The target is the pyrophosphatase PpaX from Mogibacterium, or possibly one domain of it. The site spans several helices and adjoining loops, where small residues lie among charged side chains.

Target sequence: MKKYIVFDFDGTLLDTDQLIVDSWQAVFKRFRGKEADENLILSTFGETVANTTKELFADEDVDEVLAVYRGYQAEHSKGAYKLYPGVEELLGELKRRGYSLSIVTSRLGNTAMQYLGEMGIKDNFDVIITADDVTSHKPEPGPLLEALRRLGAKREEAIMIGDTRFDIGCSINAGVDSILVCWGRRGGNVPLGGIEPMYRISKPEELFEIIEG

Starting binder, a 94-residue minibinder: NEELEELKEELEEFKEEVEELKEKVKESGLEEYFDGQLDGLYEYIDSVEKEIDEVEDGSEEVIENFKIRVKNIKKQLEELKALYKAYKKAKKKQ

Co-folded model of the target and the binder:
Amino acid sequence: MKKYIVFDFDGTLLDTDQLIVDSWQAVFKRFRGKEADENLILSTFGETVANTTKELFADEDVDEVLAVYRGYQAEHSKGAYKLYPGVEELLGELKRRGYSLSIVTSRLGNTAMQYLGEMGIKDNFDVIITADDVTSHKPEPGPLLEALRRLGAKREEAIMIGDTRFDIGCSINAGVDSILVCWGRRGGNVPLGGIEPMYRISKPEELFEIIEG
Amino acid sequence: NEELEELKEELEEFKEEVEELKEKVKESGLEEYFDGQLDGLYEYIDSVEKEIDEVEDGSEEVIENFKIRVKNIKKQLEELKALYKAYKKAKKKQ
Repeated sequence: MKKYIVFDFDGTLLDTDQLIVDSWQAVFKRFRGKEADENLILSTFGETVANTTKELFADEDVDEVLAVYRGYQAEHSKGAYKLYPGVEELLGELKRRGYSLSIVTSRLGNTAMQYLGEMGIKDNFDVIITADDVTSHKPEPGPLLEALRRLGAKREEAIMIGDTRFDIGCSINAGVDSILVCWGRRGGNVPLGGIEPMYRISKPEELFEIIEG
Repeated sequence: NEELEELKEELEEFKEEVEELKEKVKESGLEEYFDGQLDGLYEYIDSVEKEIDEVEDGSEEVIENFKIRVKNIKKQLEELKALYKAYKKAKKKQ
């Protein structure tokens, strides 16, 4: 029986896809003189900003890349993101039914707390694991295992919900059931690198068929 | 635990630095660009302090995990200070 519902944040609860794409395009313009193919940027979704920097800008000073990335978001984040349709209602109904909710995100703590507060959903979550809280990152199991440790949860009682191969890989590596959400920008057309989620859902309310059905 | 209390003192110093930076941001008219991230960092720092207050058994592993998180907070604060200085310079050129 599932008692603990663990969510990714960006691309799962919060629609930040365009802001993240635009932030990386600002980096590409600054350091490469032109925009990148958007699919290249999308392929890195779910990674920490630091790991994406190492992957795409290994020849650059990480701090300079981060300054451009964060500077773009500081300038352009207002009004640039919102909860996916049905998410707020889902979180409220899950809480009403007695589920424990948590977040495991590759996002840094300052903007994670900012966006959770601005969307009015922070108090729904018993545990929030950000990139700052851990030394290993999705798809490695550490972040999810740390969430379970703080919750006192058994892996069999938990389910991980995300939108990228990093979420599904993290869940598989932790021995936790996984759900791929298909309501984001890529609509479930996500390269998974040969791994398979336990379940797929296209609308937030479909979660109940899995955890209660 | 003396190490956990030292970490809390560092976190309180960082909260003071966040507030000082917010004042500079306000004086420079840059609130739109910085207040959200500064408020988020303050709140994250506050959450880590609350977690320290809830520690019952200060094992070496627990303390080391908090040290890593405090170090990461320091890095974020320094990055925001650097970003502020860059934005302040860019705004003066206009």

All structures here are computed, and each effect on binding is a judgment drawn from a modelled interface, with nothing measured. Every variant is made from, and compared with, the best so far, called the working design. Mutations are always in the binder, whose second and third helices face the site.

## Positions 51, 68 and 87

Glu51 forms a salt bridge with the target's Arg150, Ile68 packs on its Thr135, and Tyr87 hydrogen-bonds to its Gly71 backbone. What does Glu51Ile/Ile68Thr/Tyr87Ser do?

It is predicted to diminish binding and is dropped. No reliable pose emerges, perhaps because a charge pair and packing bulk disappear together.

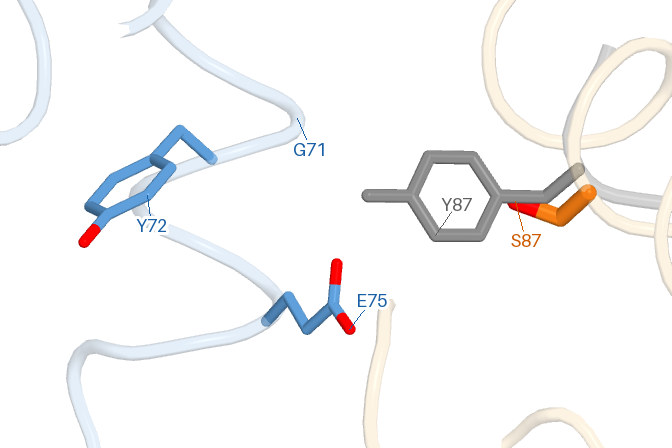
Tyr87Ser near target Gly71 and Glu75, with the old side chain gray, the new orange and target residues blue. The close-ups each come from a single predicted structure, whose polar contacts are dashed; a bond that most other predictions lack is treated as absent in the text.

## Positions 47, 51 and 79

Ser47 grazes the target's Met113, while Glu51 and Glu79 pair with its Arg150 and Arg70. How does Ser47Val/Glu51Ser/Glu79Lys fare?

This variant is predicted to bind worse, and the start stays. Its placement is uncertain, but both arginines presumably lose their acidic partners.

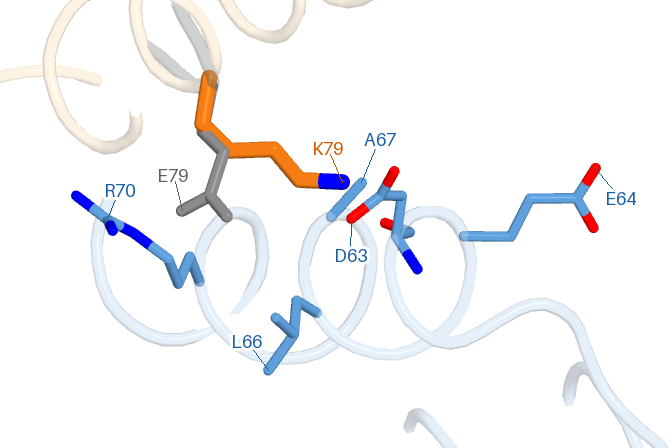
Glu79Lys overlaid on the earlier pose, near target Asp63 and Arg70.

## Positions 32 and 44

What follows from Glu32Lys/Tyr44Gln? Glu32 only brushes the target's Ala74, whereas Tyr44 packs against its Gly109, Met113, Asp132 and Asp133, hydrogen-bonding to the last.

The pair is predicted to diminish binding and is discarded. No pose is trustworthy; glutamine may be a poor substitute for a flat ring.

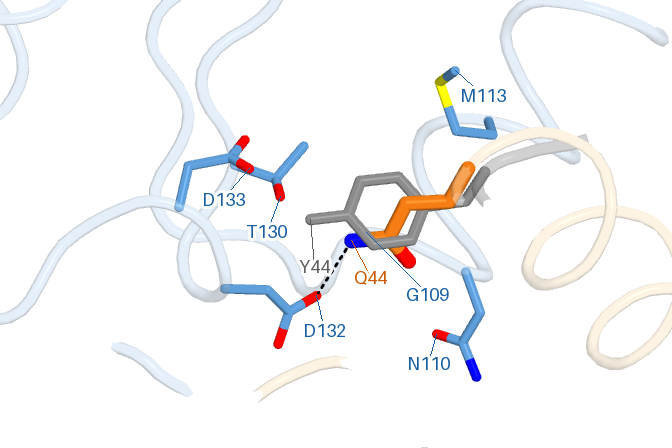
Tyr44Gln near target Gly109, Met113 and Asp133.

## Positions 40, 76 and 83

Gly40 lies lightly against the target around Asn110 and Met113. Gln76 hydrogen-bonds to target Asp132, and Leu83 rests on target Arg70 and Gly71. What about Gly40Tyr/Gln76Thr/Leu83Gln?

It is predicted to bind worse and is set aside, without a dependable pose. Tyrosine may not fit where glycine did, though either companion mutation could be responsible.

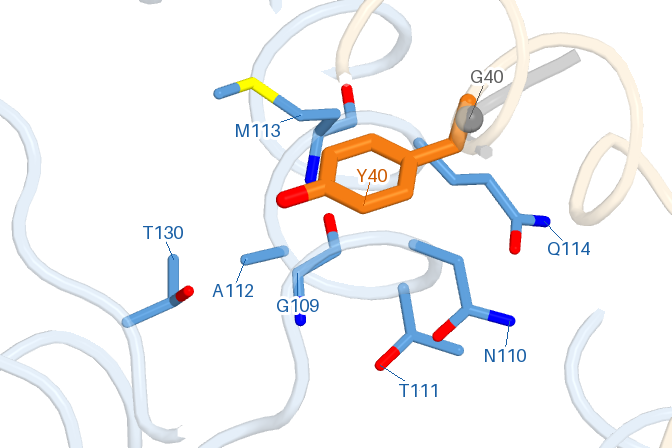
Gly40Tyr overlaid on the earlier pose, near target Asn110 and Met113.

## Position 51

Glu51 pairs with the target's Arg150. What happens when Glu51Asp shortens it by one carbon?

The variant is predicted to bind better and becomes the working design. The salt bridge survives, while Tyr33 stops packing on target Ala74. A shorter acid may give up less flexibility on pairing.

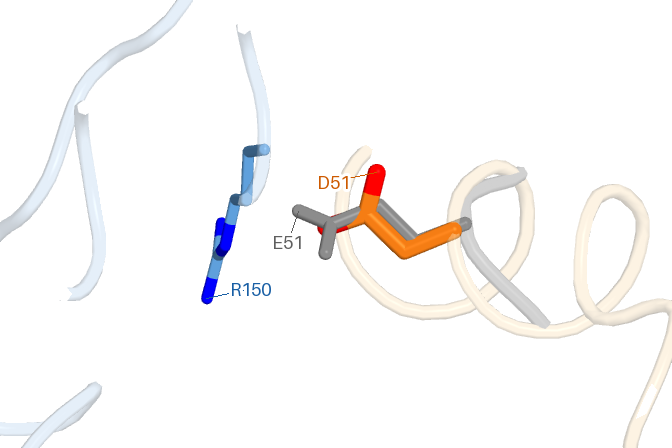
Glu51Asp beside target Arg150.

## Positions 51 and 79

Asp51 now pairs with the target's Arg150, and Glu79 with its Arg70. Where does Asp51Tyr/Glu79Pro lead?

It is predicted to bind far worse, so Asp51 and Glu79 stay. The model cannot place it reliably. Both acids are gone, and proline may also distort the third helix.

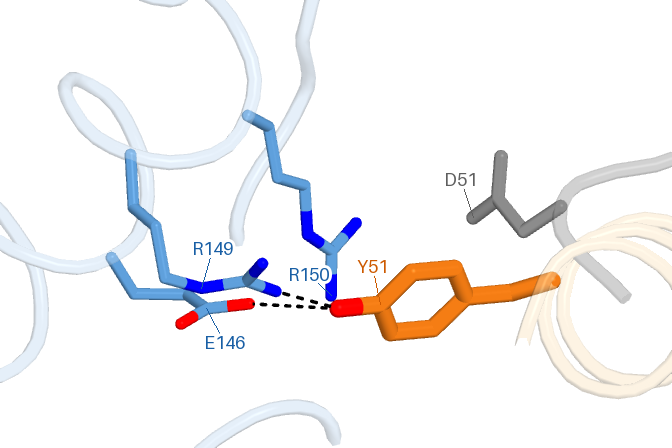
Asp51Tyr near target Glu146, Arg149 and Arg150.

## Positions 32 and 69

Glu32 skims the target's Ala74 and Lys78. Arg69 makes a salt bridge with target Asp133, though close to the like-charged Arg150. What comes of Glu32Tyr/Arg69Trp?

The pair is predicted to diminish binding sharply and is rejected. Its pose is unresolved, but bulky, neutral tryptophan cannot replace that charge pair.

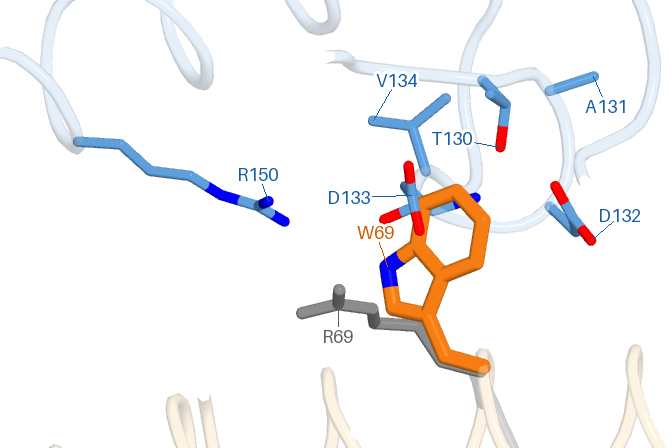
Arg69Trp overlaid on the earlier pose, near target Asp133 and Arg150.

## Positions 36 and 79

Consider Gly36Tyr/Glu79Lys. Gly36 just reaches the target's Gln114 and Glu118, while Glu79 sits between its Arg70 and Asp63. How does the interface respond?

The variant is predicted to bind much worse and is dropped, with no convincing pose. Crowding at 36 or repulsion between Lys79 and Arg70 could explain it.

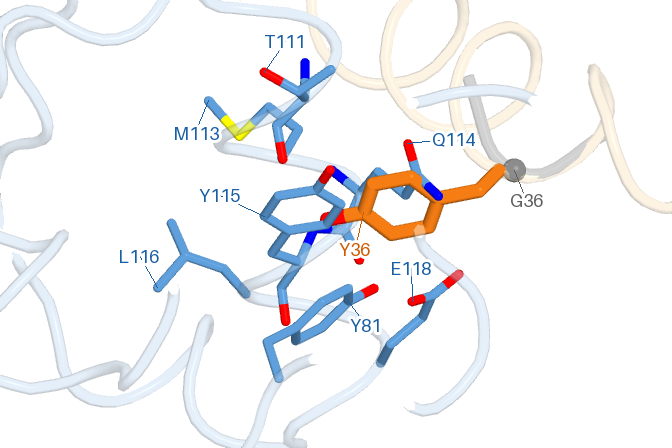
Gly36Tyr overlaid on the earlier pose, near target Gln114 and Glu118.

## Positions 32, 68 and 83

Glu32 makes only glancing contact, Ile68 packs on the target's Thr135, and Leu83 covers its Gly71. What is the effect of Glu32Gln/Ile68Val/Leu83Lys?

It is predicted to diminish binding greatly, and the working design stands. No pose is secure. Lys83 might bring positive charge too near target Arg70, while valine offers less packing surface.

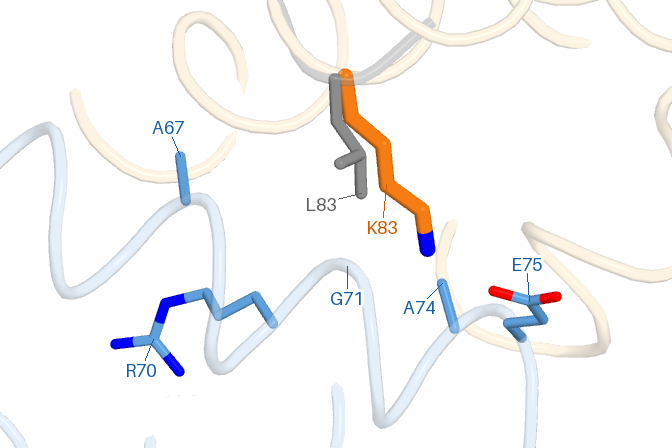
Leu83Lys overlaid on the earlier pose, near target Arg70 and Gly71.

## Positions 33 and 37

Tyr33 packs on the target's Glu75, while Gln37 touches its Thr111 and makes a backbone hydrogen bond with its Gln114. What would you expect from Tyr33Ala/Gln37Pro?

The pair is predicted to boost binding and is kept. Pro37 packs on target Ala74, which Ala33 grazes. Glu43 gains packing on target Met113, although Asn72 loses a hydrogen bond. Smaller side chains may let the helix settle differently.

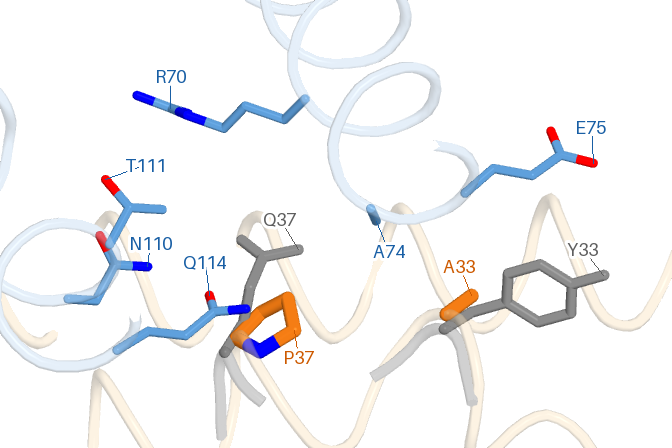
Gln37Pro and Tyr33Ala near target Ala74, Glu75 and Gln114.

## Positions 51 and 83

Asp51 still pairs with the target's Arg150, and Leu83 lies on its Gly71. How does Asp51Thr/Leu83Asn compare?

It is predicted to bind far worse and is discarded. No credible pose is found; losing both an acid and a nonpolar contact is a plausible cause.

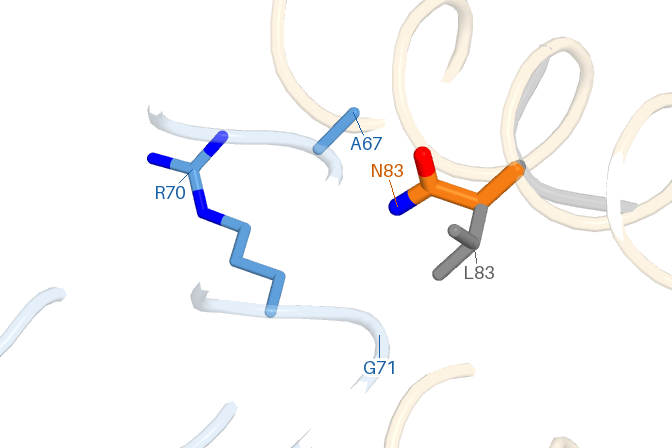
Leu83Asn overlaid on the earlier pose, near target Ala67, Arg70 and Gly71.

## Position 44

Tyr44 spreads across the target's Gly109, Met113, Asp132 and Asp133. What does Tyr44His do?

The variant is predicted to bind worse, so tyrosine stays. His44 packs only on Gly109 and hydrogen-bonds to Asp132 instead of Asp133, while binder Asn65 loses its bond to the Asp133 backbone. In this setting the smaller ring seems to cover too little.

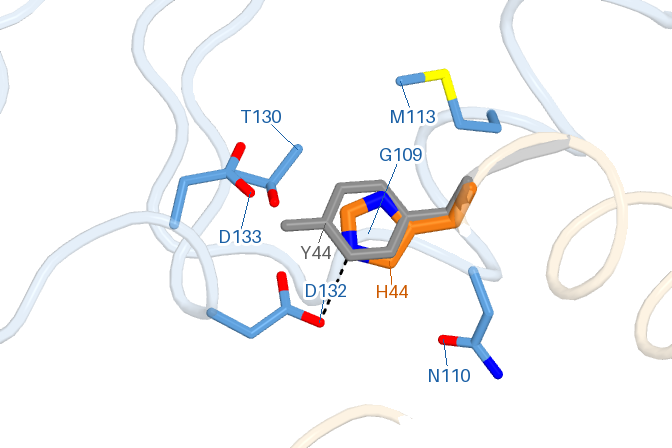
Tyr44His near target Gly109, Asp132 and Asp133.

## Positions 33, 37 and 83

Ala33 and Pro37 sit by the target's Ala74, and Leu83 on its Gly71. What happens with Ala33Tyr/Pro37Gln/Leu83Ile, which restores two starting residues?

It is predicted to diminish binding and is dropped. Tyr33 and Gln37 recover their early contacts and Ile83 packs on target Arg70, but Glu43 leaves target Met113. Regaining contacts evidently need not help, and the isoleucine's share is unknown.

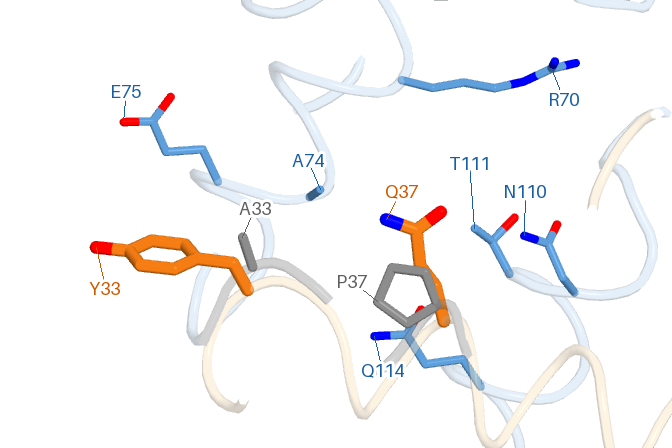
Pro37Gln and Ala33Tyr near target Ala74, Thr111 and Gln114.

## Positions 33 and 65

Ala33 brushes the target's Ala74, and Asn65 hydrogen-bonds to its Asp133 backbone. What does Ala33Val/Asn65Lys bring?

This variant is predicted to bind better and is carried forward. Val33 lightly meets target Ala74 and Glu75, and Lys65 packs on target Thr135. The added packing may outweigh hydrogen bonds lost at 65 and at Gln76.

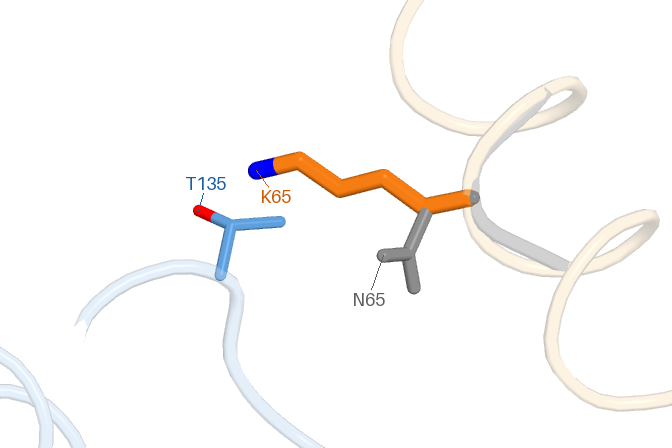
Asn65Lys beside target Thr135, with the old binder overlaid on the new pose.

## Positions 44, 58 and 65

Tyr44 hydrogen-bonds to the target's Asp133, Lys65 packs on its Thr135, and the loop residue Gly58 has no lasting contact. How does Tyr44His/Gly58Phe/Lys65Leu fare?

The trio is predicted to boost binding and is adopted. This time His44 keeps tyrosine's hydrogen bond and its packing on target Gly109, Met113 and Asp132. Phe58 finds no steady partner and Leu65 makes only light contact, but Ile68 packs on Thr135 and Glu32 pairs with target Lys78. Histidine's fit apparently depends on the rest of the binder.

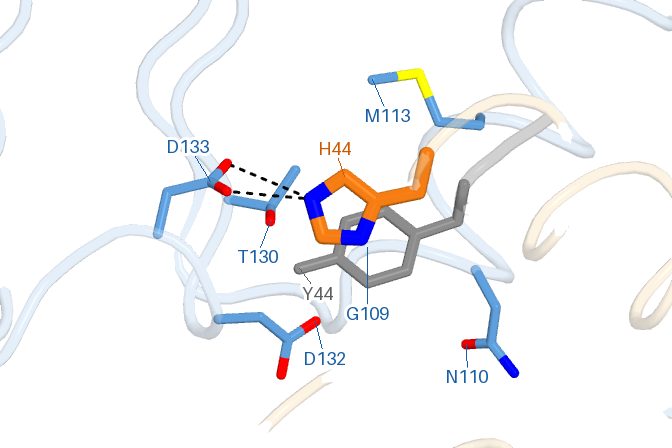
Tyr44His near target Gly109, Met113 and Asp133.

## Positions 47, 62 and 87

Ser47 skims the target's Met113, Val62 has no steady partner, and Tyr87 hydrogen-bonds to target Gly71 and Glu75. What follows from Ser47Asp/Val62Glu/Tyr87Phe?

It is predicted to bind better, and all three stay. Asp47 and Glu62 form salt bridges with target Lys122 and Arg149, while Phe87 packs on Gly71 and Glu75 without a hydroxyl. The new charge pairs probably help, though neither is tested alone.

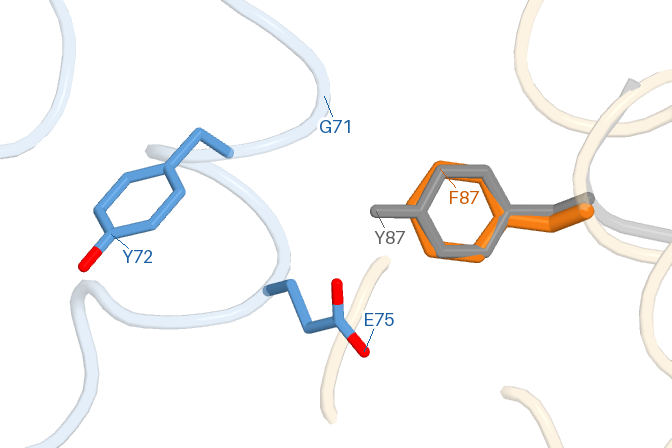
Tyr87Phe near target Gly71 and Glu75.

## Position 72

Asn72 packs on the target's Asp132 and hydrogen-bonds to its backbone. What does Asn72Lys change?

It is predicted to diminish binding, so asparagine remains. Lys72 still packs on Asp132 but bonds instead to the backbone of target Ala131 and Val134. The contacts give no clear reason, though a long, flexible chain may cost more to hold still.

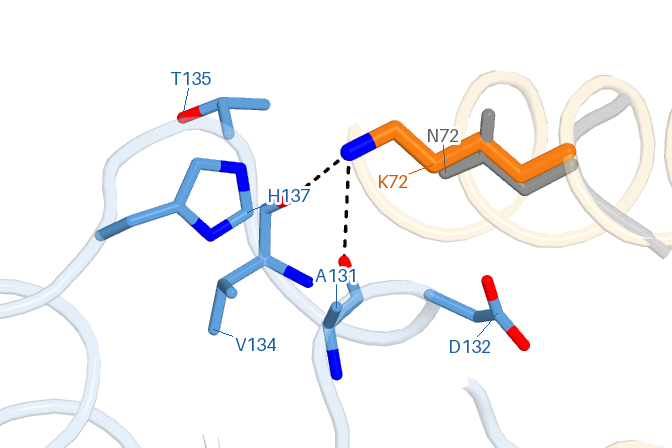
Asn72Lys near target Ala131, Asp132 and Val134.

## Positions 43 and 76

Glu43 forms a salt bridge with the target's Lys122, and Gln76 packs on its Leu108 and hydrogen-bonds to its Asn110 and Asp132. What about Glu43Thr/Gln76Ser?

The pair is predicted to boost binding and is kept. Thr43 packs on target Met113 and Lys122, while Ser76 hardly reaches its neighbors. Asp47 still pairs with Lys122, perhaps making Glu43 dispensable, but the contacts do not explain the gain.

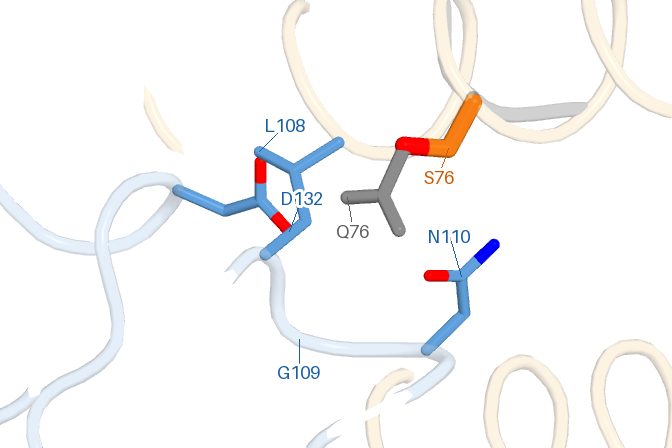
Gln76Ser near target Leu108, Asn110 and Asp132.

## The resulting design

That variant is the overall best, with a confidently modelled interface, and is predicted to bind far better than the start.

Final sequence: NEELEELKEELEEFKEEVEELKEKVKESGLEEVFDGPLDGLYTHIDDVEKDIDEVEDFSEEEIELFKIRVKNIKKSLEELKALYKAFKKAKKKQ

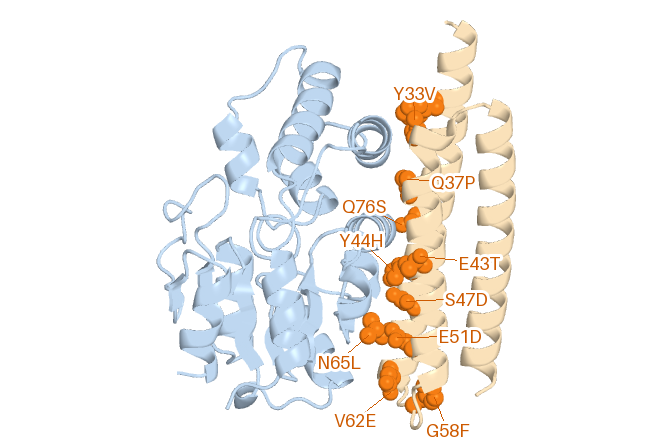
The final complex, with the target pale blue, the binder pale orange and side chains changed from the start as orange spheres.

## What the target wants

The predictions favor acids facing the target's basic residues: binder Glu32 with Lys78, Asp47 with Lys122, Asp51 with Arg150, Glu62 with Arg149 and Glu79 with Arg70. Of these, only Asp51 is shown to help on its own. Binder Arg69 supplies the reverse pairing with target Asp133.

They also favor a hydrogen-bonding ring at 44, tyrosine or histidine depending on context, and asparagine over lysine at 72. Nonpolar packing comes from Leu41 on target Asn110, Ile68 on target Thr135, and Leu83 and Phe87 around target Gly71. Compact residues suit 33, 37, 43 and 76.

The predictions argue against removing the charges at 51, 69 or 79, replacing Gly36 or Gly40 with bulky rings, and making 83 polar, although each warning rests on variants carrying several mutations.